The target was an RNase H type-1 domain-containing protein from Fervidobacterium.

Target sequence: MNGVIRVYTDGSYKNGMISYGFMLYGFGFDGTIKVSTSRPGTTLQNVEAELKAVLEALKYLKRNYGELNNYTIILCYDLELIKSILTNPRAQARNGYLRNYVEQFRILQQSLGCKILFEKVKGHYHEIHNRLDRAVRRKLNEVLASA

Starting minibinder: QVVPFTPEEEAEWDEFVEEQVRQVGGKGGAILRDLFDRFLESTDEDEQARILARIAALQAAKDRQ

The two are predicted to dock like this:
Amino acid sequence: MNGVIRVYTDGSYKNGMISYGFMLYGFGFDGTIKVSTSRPGTTLQNVEAELKAVLEALKYLKRNYGELNNYTIILCYDLELIKSILTNPRAQARNGYLRNYVEQFRILQQSLGCKILFEKVKGHYHEIHNRLDRAVRRKLNEVLASA
Amino acid sequence: QVVPFTPEEEAEWDEFVEEQVRQVGGKGGAILRDLFDRFLESTDEDEQARILARIAALQAAKDRQ
């Protein structure tokens, strides 16, 4: 059985905290949003948040479905740098933080057993991505307000 | 002491950089090009991370226009 899951990701950094989330369509998902926060583990700021959003989406899919051998995941990225980091060895080779995130990505992809494609968020789909963006920013502001 | 990349890897990176500079354009494009150059020249992982964060901020601002 072949299927497609679209994964939108977003991350934000503010005042020493990161917020990162994903939104899923396909395979029974109809805009499911999950958002997390944490303290940063690196100096990458919003780039760390964006990379963690990708990792958390894949972890979520692994936990809930195990293997997706006959599926294709389309990572719908907003930030071009994220695609470059995940796909271009040159962006990875000089930075240990980036290599660590890319290695986690590769392990998760292998564990899921699916094909991953990248697609830039475009045009009217920007409005769909804005739902995720607002959720990510709202969660970050809530955590910062209660500190 | 950096291990050289293949010509294909260097070309792919160069194409990526030029496309990003073109998409941002103008003053922002010039700033972005400088940031990519400084990223390549840096030998400090924390500095590299800060440069990437600035690159990401410029790309995000352009996409929201």

All structures and binding outcomes below came from computation, and none was measured.

## Design 1: Val3→Met

With Val3→Met included, the binder was predicted to track the starting design closely. Position 3 lay in the binder's N-terminal loop. Neither version could be placed reliably on the target, so contacts offered no explanation. The starting design remained the template, the best design so far and the base for new mutations.

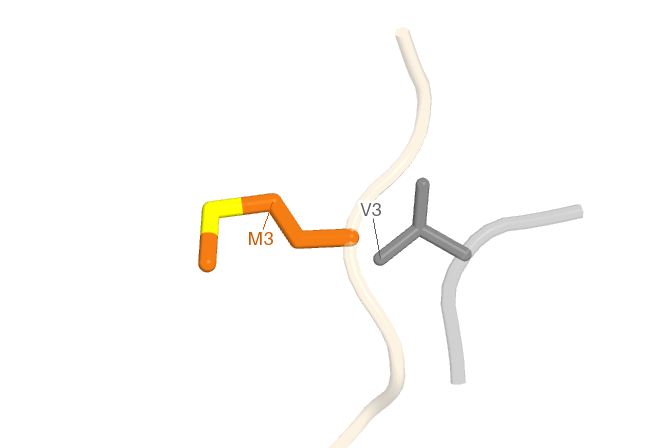
Val3→Met, with the old binder overlaid on the new pose, the old side chain gray and the new orange, and no target residue (otherwise blue) near enough to draw. Each close-up shows one of several predicted models, with close polar atoms joined by dashes; the discussion ignores those that don't recur across predictions.

## Design 2: Ala56→Ser + Arg64→Lys

When Ala56→Ser + Arg64→Lys was applied to helix 3, predicted binding stayed about the same. Ser56 hydrogen-bonded to target Asn46 and rested against Leu79, while Lys64 found no lasting partner. The template's uncertain placement left no old contacts to compare, and neither mutation was kept.

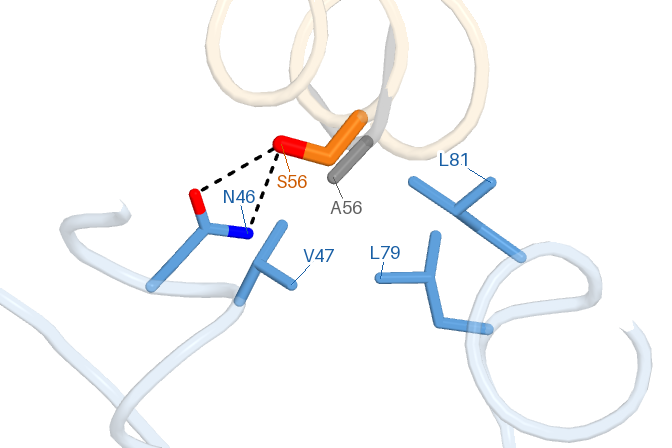
Ala56→Ser beside target Asn46, Val47, Leu79 and Leu81.

## Design 3: Gln59→Tyr + Arg64→Glu

Once the binder took on Gln59→Tyr + Arg64→Glu, its modelled engagement with the target was roughly preserved. From helix 3, Tyr59 lay against target Leu79, and Glu64 formed a salt bridge with target Arg137. Both pairings were chemically reasonable but brought no clear advantage, so the template stood.

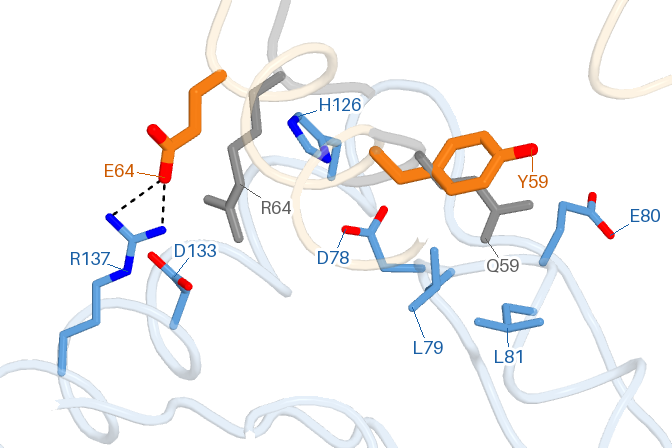
Gln59→Tyr + Arg64→Glu with target Asp78, Leu79, Glu80, Leu81, His126, Asp133 and Arg137.

## Design 4: Glu12→Asp + Ala53→Gly

With Glu12→Asp + Ala53→Gly, the binder was predicted to underperform the template. Its position on the target was too uncertain for contacts to explain why. Aspartate and glycine generally favor helices less than the residues they replaced, so helices 1 and 3 may have been destabilized. Both mutations were dropped.

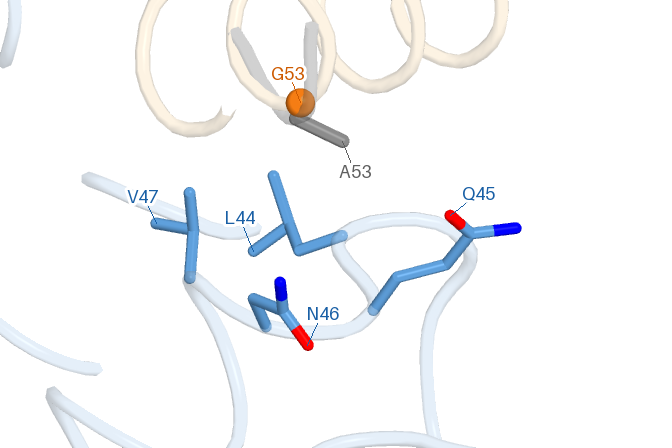
Ala53→Gly near target Leu44, Gln45, Asn46 and Val47.

## Design 5: Asp63→Asn

When Asp63→Asn was applied, contact with the target was expected to strengthen. The old aspartate had no dependable placement, whereas Asn63, near the end of helix 3, hydrogen-bonded to target Glu80 and the backbone of Asp78. A neutral amide probably suited these acidic neighbors because it could donate hydrogen bonds without being repelled. This design became the template.

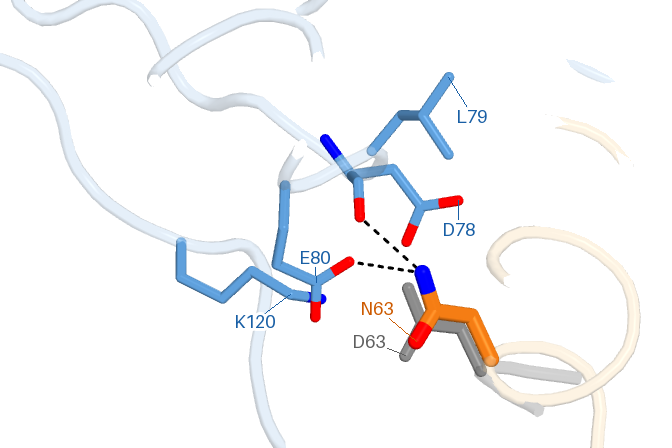
Asp63→Asn among target Asp78, Leu79, Glu80 and Lys120.

## Design 6: Glu41→Thr + Arg50→Trp

After the binder took on Glu41→Thr + Arg50→Trp, its predicted engagement was essentially unchanged. Position 41 in helix 2 only grazed target Arg94 before and after. In helix 3, Arg50 had brushed target Thr43, and Trp50 brushed Thr43 and Gln45, apparently burying little of its ring. Binder Arg54 gained a hydrogen bond to target Gln45, but the template was retained.

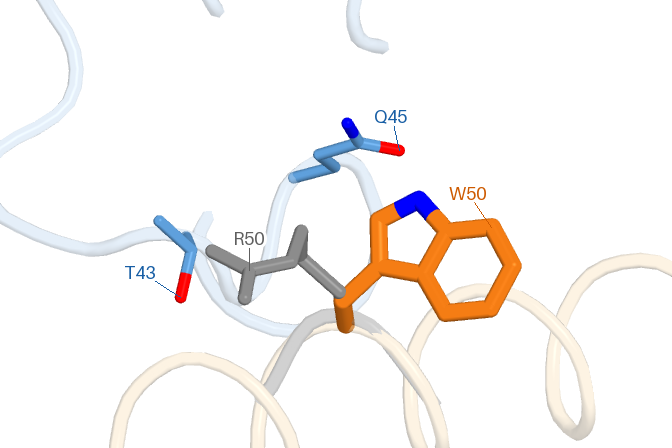
Arg50→Trp beside target Thr43 and Gln45.

## Design 7: Val3→Met + Ala57→Asn

With Val3→Met + Ala57→Asn included, the binder was predicted to outbind the template. In helix 3, Ala57 had scarcely reached target Asn46, and the longer, polar Asn57 hydrogen-bonded to it. Position 3 held no stable contact either way, and binder Glu9 lost its packing against target Pro89. Since Val3→Met alone had changed little earlier, Asn57 seemed the likelier contributor, though it was not tested separately. Both were carried forward.

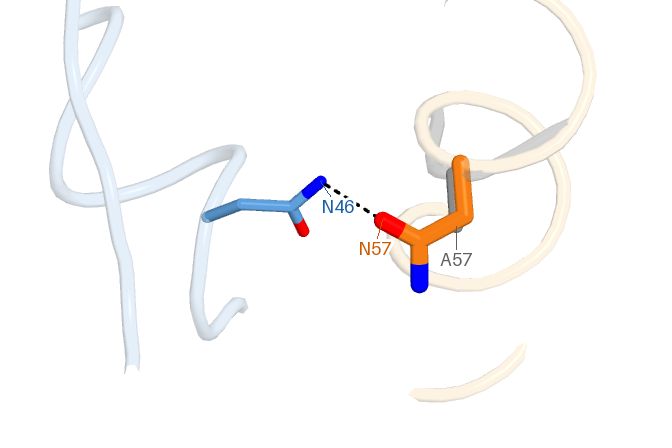
Ala57→Asn next to target Asn46.

## Design 8: Ala49→Gly + Ala60→Arg

When Ala49→Gly + Ala60→Arg was applied to helix 3, modelled binding strengthened. Ala60 had only skimmed target Leu79. Arg60 packed against it, formed salt bridges with target Asp10 and Glu50, and hydrogen-bonded to the Gly11 backbone, bringing a positive charge into an acidic pocket. Gly49 loosened the packing that alanine had made with target Thr43 and Leu44.

Elsewhere, binder Arg64 paired with target Asp78, binder Glu9 regained target Pro89, and binder Asp46 bonded to target Thr43 through its backbone instead of its side chain. The new charge pairs offered a plausible explanation, but neither mutation was isolated. Both entered the template.

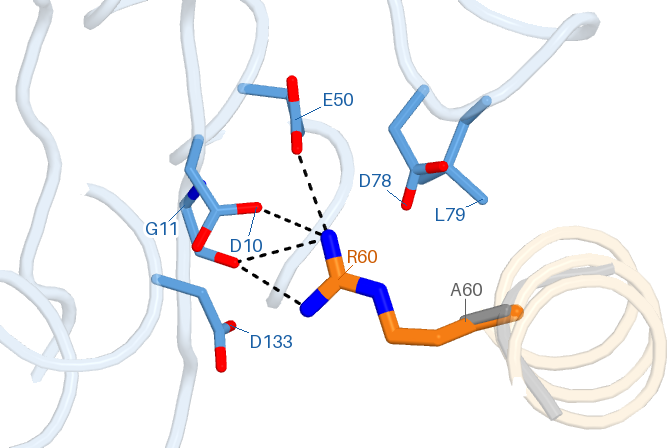
Ala60→Arg with target Asp10, Gly11, Glu50, Asp78, Leu79 and Asp133.

## Design 9: Glu45→Asp + Ile55→Val

Once the binder took on Glu45→Asp + Ile55→Val, its engagement was expected to hold about level. Asp45 kept the hydrogen bonds to target Asn95 and the Gly96 backbone and added packing against Tyr97. Val55 met target Leu81 as isoleucine had. Helix 3 seemed to tolerate these shorter side chains, but neither was adopted.

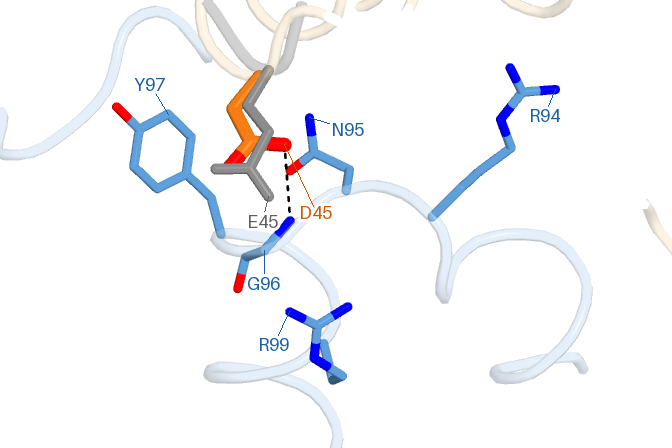
Glu45→Asp near target Arg94, Asn95, Gly96, Tyr97 and Arg99.

## Design 10: Glu10→Asp

With Glu10→Asp in helix 1, the binder was predicted to perform much like the template. The shorter acid kept the salt bridge to target Arg90 but no longer packed against it. Binder Phe39 gained packing with target Arg94, while binder Glu9 and Glu45 lost theirs with target Pro89 and Asn95, respectively. Keeping the charge may have been sufficient. The template stood.

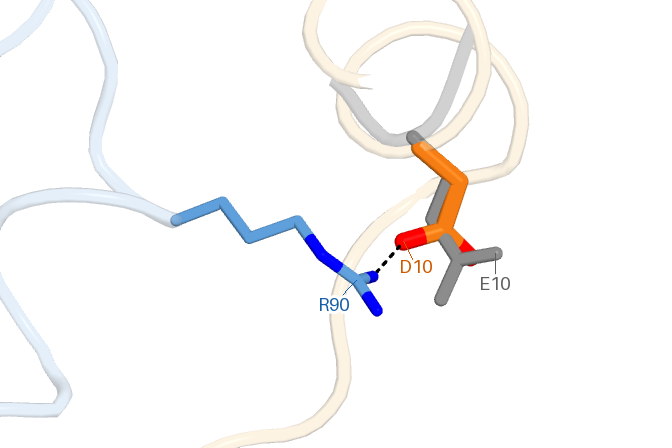
Glu10→Asp beside target Arg90.

## Design 11: Ala56→Val

When Ala56→Val was applied, contact with the target was expected to weaken. Ala56 in helix 3 had sat lightly among target Asn46, Val47, Leu79 and Leu81, and valine pressed against Asn46 and Leu79. Despite some gains elsewhere, binder Glu45 lost its backbone hydrogen bond to target Asn95, and binder Asp46 lost its bond to target Tyr97 and its backbone bond to Thr43. The branched side chain may have shifted the helix, a problem the smaller serine had apparently avoided. It was discarded.

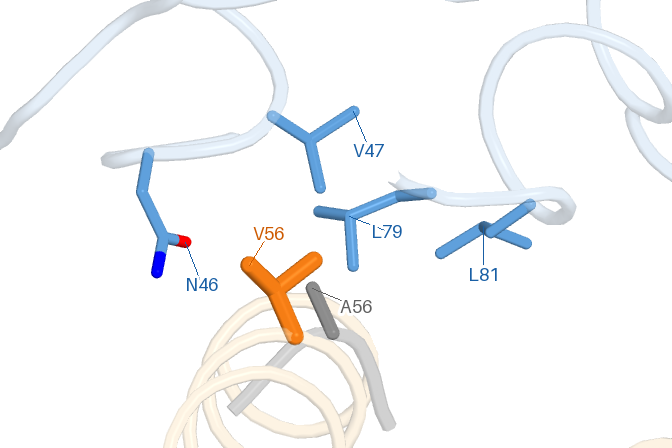
Ala56→Val among target Asn46, Val47, Leu79 and Leu81.

## Design 12: Gln59→Glu

After the binder took on Gln59→Glu, its predicted engagement was enhanced. Gln59 in helix 3 had hydrogen-bonded to the backbone of target Leu81. Glu59 bonded to the backbones of both Glu80 and Leu81 and packed against Leu79 and Glu80. Binder Arg60 also gained a salt bridge to target Asp133, and binder Asn63 a hydrogen bond to target Asp78.

A carboxylate can accept bonds from neighboring backbone NH groups, which may explain why it helped beside an acidic stretch where the earlier tyrosine had only packed. This design became the template.

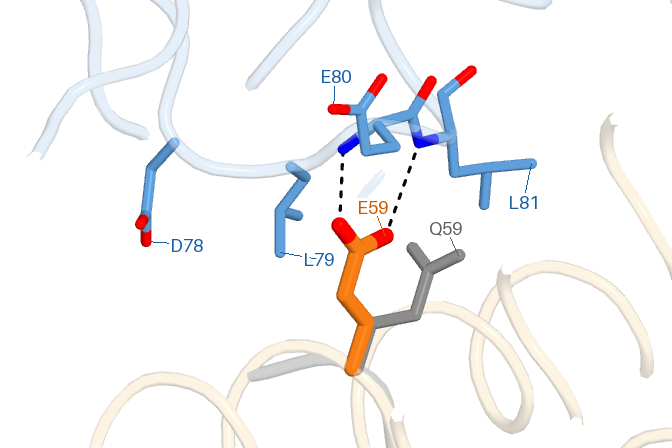
Gln59→Glu alongside target Asp78, Leu79, Glu80 and Leu81.

## Design 13: Phe39→Gln + Gly49→Lys

With Phe39→Gln + Gly49→Lys included, the binder was predicted to fall far below the template. Phe39 in helix 2 had lightly touched target Ala91, Arg94 and Leu98, whereas Gln39 hydrogen-bonded to Asn95 and Tyr97. Lys49 pressed against target Thr43, Leu44 and Tyr97, where glycine had made little contact.

Although other contacts formed, binder Glu45 lost its hydrogen bonds to target Asn95 and Gly96. Removing a hydrophobic ring, crowding position 49, or both could have unsettled this region. Neither mutation was kept.

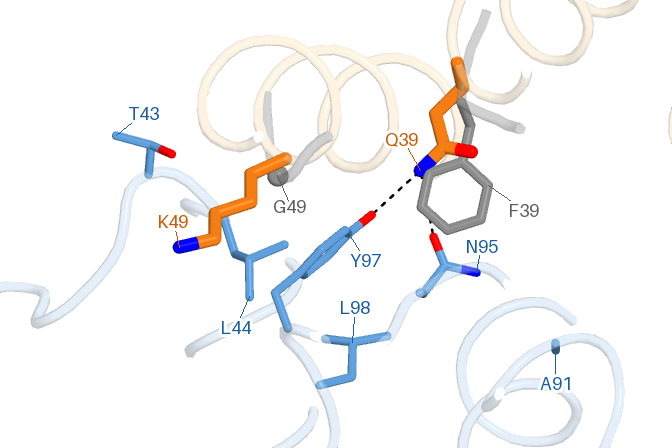
Phe39→Gln + Gly49→Lys with target Thr43, Leu44, Ala91, Asn95, Tyr97 and Leu98.

## Design 14: Glu12→Asp + Leu40→Gln

When Glu12→Asp + Leu40→Gln was applied, computed binding hardly moved. Either acid at position 12 merely grazed target Asn88. Gln40 in helix 2 lost leucine's packing against target Arg94 but kept the hydrogen bond made by its own backbone, suggesting that the side chain mattered little. The template was unchanged.

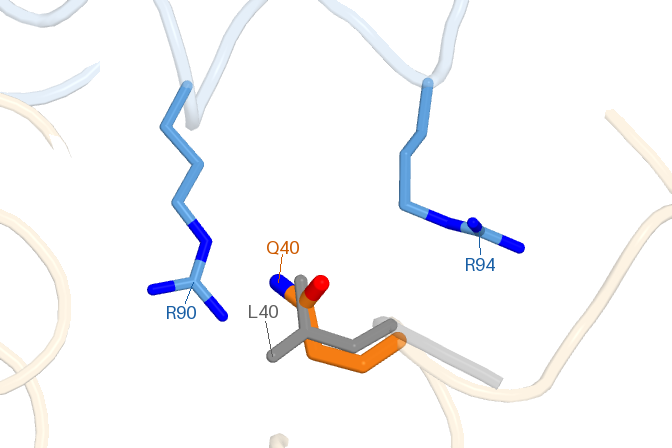
Leu40→Gln near target Arg90 and Arg94.

## Design 15: Phe5→Tyr + Trp13→Phe

Once the binder took on Phe5→Tyr + Trp13→Phe, its modelled engagement improved. In the N-terminal loop, Phe5 had lain against target Pro89, Arg90 and Ala93. Tyr5, with its added hydroxyl, both packed against and hydrogen-bonded to Arg90. Phe13 in helix 1 retained tryptophan's contacts with target Arg90 and Ala91.

Binder Phe39 settled onto target Ala93 and Leu98, and the backbone of binder Glu9 bonded to target Asn88, while binder Glu10 lost its packing with Arg90. The pair may have let this target loop seat more closely, and both were kept.

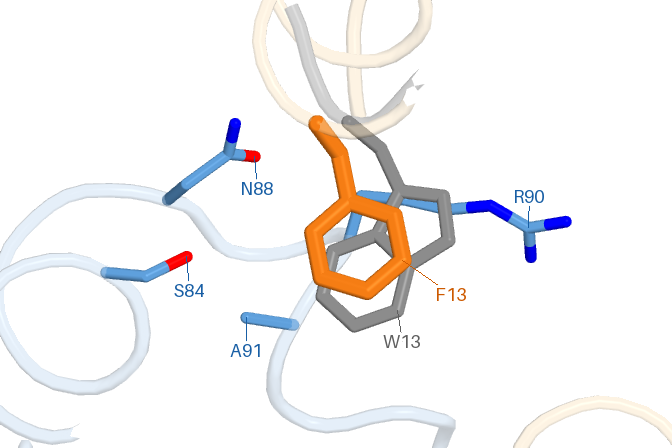
Trp13→Phe beside target Ser84, Asn88, Arg90 and Ala91.

## Design 16: Phe13→Ile + Arg60→Glu

With Phe13→Ile + Arg60→Glu, the binder was predicted to underperform the template by a wide margin. Ile13 kept contact with target Ala91 but lost Arg90. Glu60 rested against target Leu79, without arginine's salt bridges to Asp10 and Glu50 or its bond to Gly11. Binder Glu9 also shifted from target Asn88 and Pro89 to Arg90. Repulsion at the acidic pocket and loss of the aromatic ring were both plausible causes, and could not be separated. The pair was rejected.

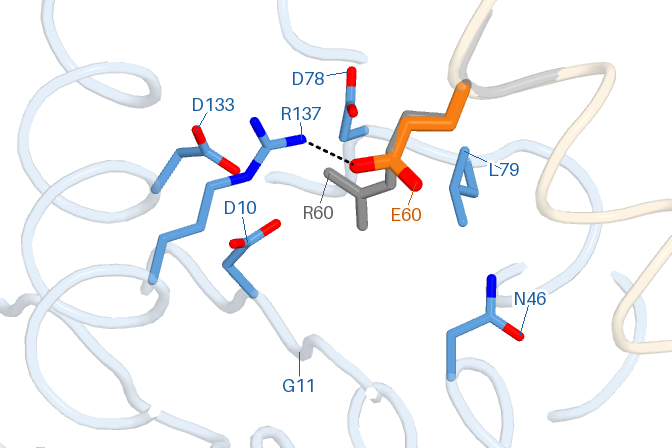
Arg60→Glu with target Asp10, Gly11, Asn46, Asp78, Leu79, Asp133 and Arg137.

## Final template

Design 15 was the best overall, with a confidently modelled interface and far better predicted binding than the start. It carried Val3→Met + Phe5→Tyr + Trp13→Phe + Ala49→Gly + Ala57→Asn + Gln59→Glu + Ala60→Arg + Asp63→Asn.

Final sequence: QVMPYTPEEEAEFDEFVEEQVRQVGGKGGAILRDLFDRFLESTDEDEQGRILARIANLERAKNRQ

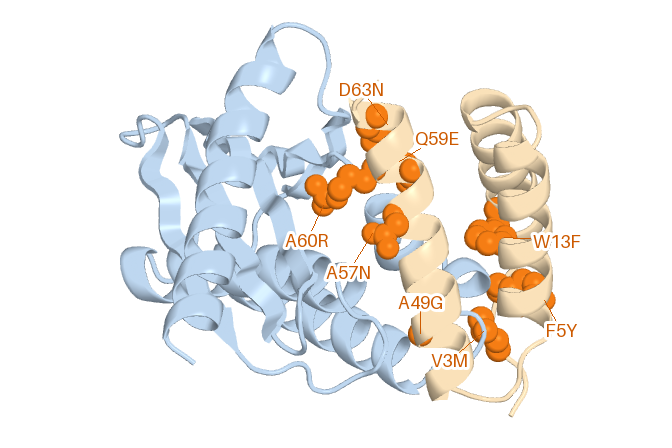
The final complex, with the target pale blue, the binder pale orange and the side chains that differ from the start as orange spheres.

The predictions favored a helix 3 matched closely to the target's polar groups. Single mutations supported a neutral amide at binder position 63, beside target Asp78 and Glu80, and a carboxylate at 59, facing the backbone of Glu80 and Leu81. Paired mutations suggested a long, positive side chain at 60 for target Asp10 and Glu50, and an amide at 57 for Asn46. Binder Leu52 and Ile55 supplied hydrophobic packing around target Leu81, while binder Glu45, Asp46, Gln48 and Arg50 hydrogen-bonded to the loops containing target Thr43 and Asn95.

Along the target's Arg90 to Leu98 stretch, the favored design used aromatic residues: Tyr5, Phe13 and Phe39. The predictions also favored keeping binder position 56 small, and probably 49 too. They argued against aspartate at 63 and valine at 56 and, less certainly because these came in pairs, against glutamate at 60, lysine at 49, glycine at 53 and removing the rings at 13 and 39.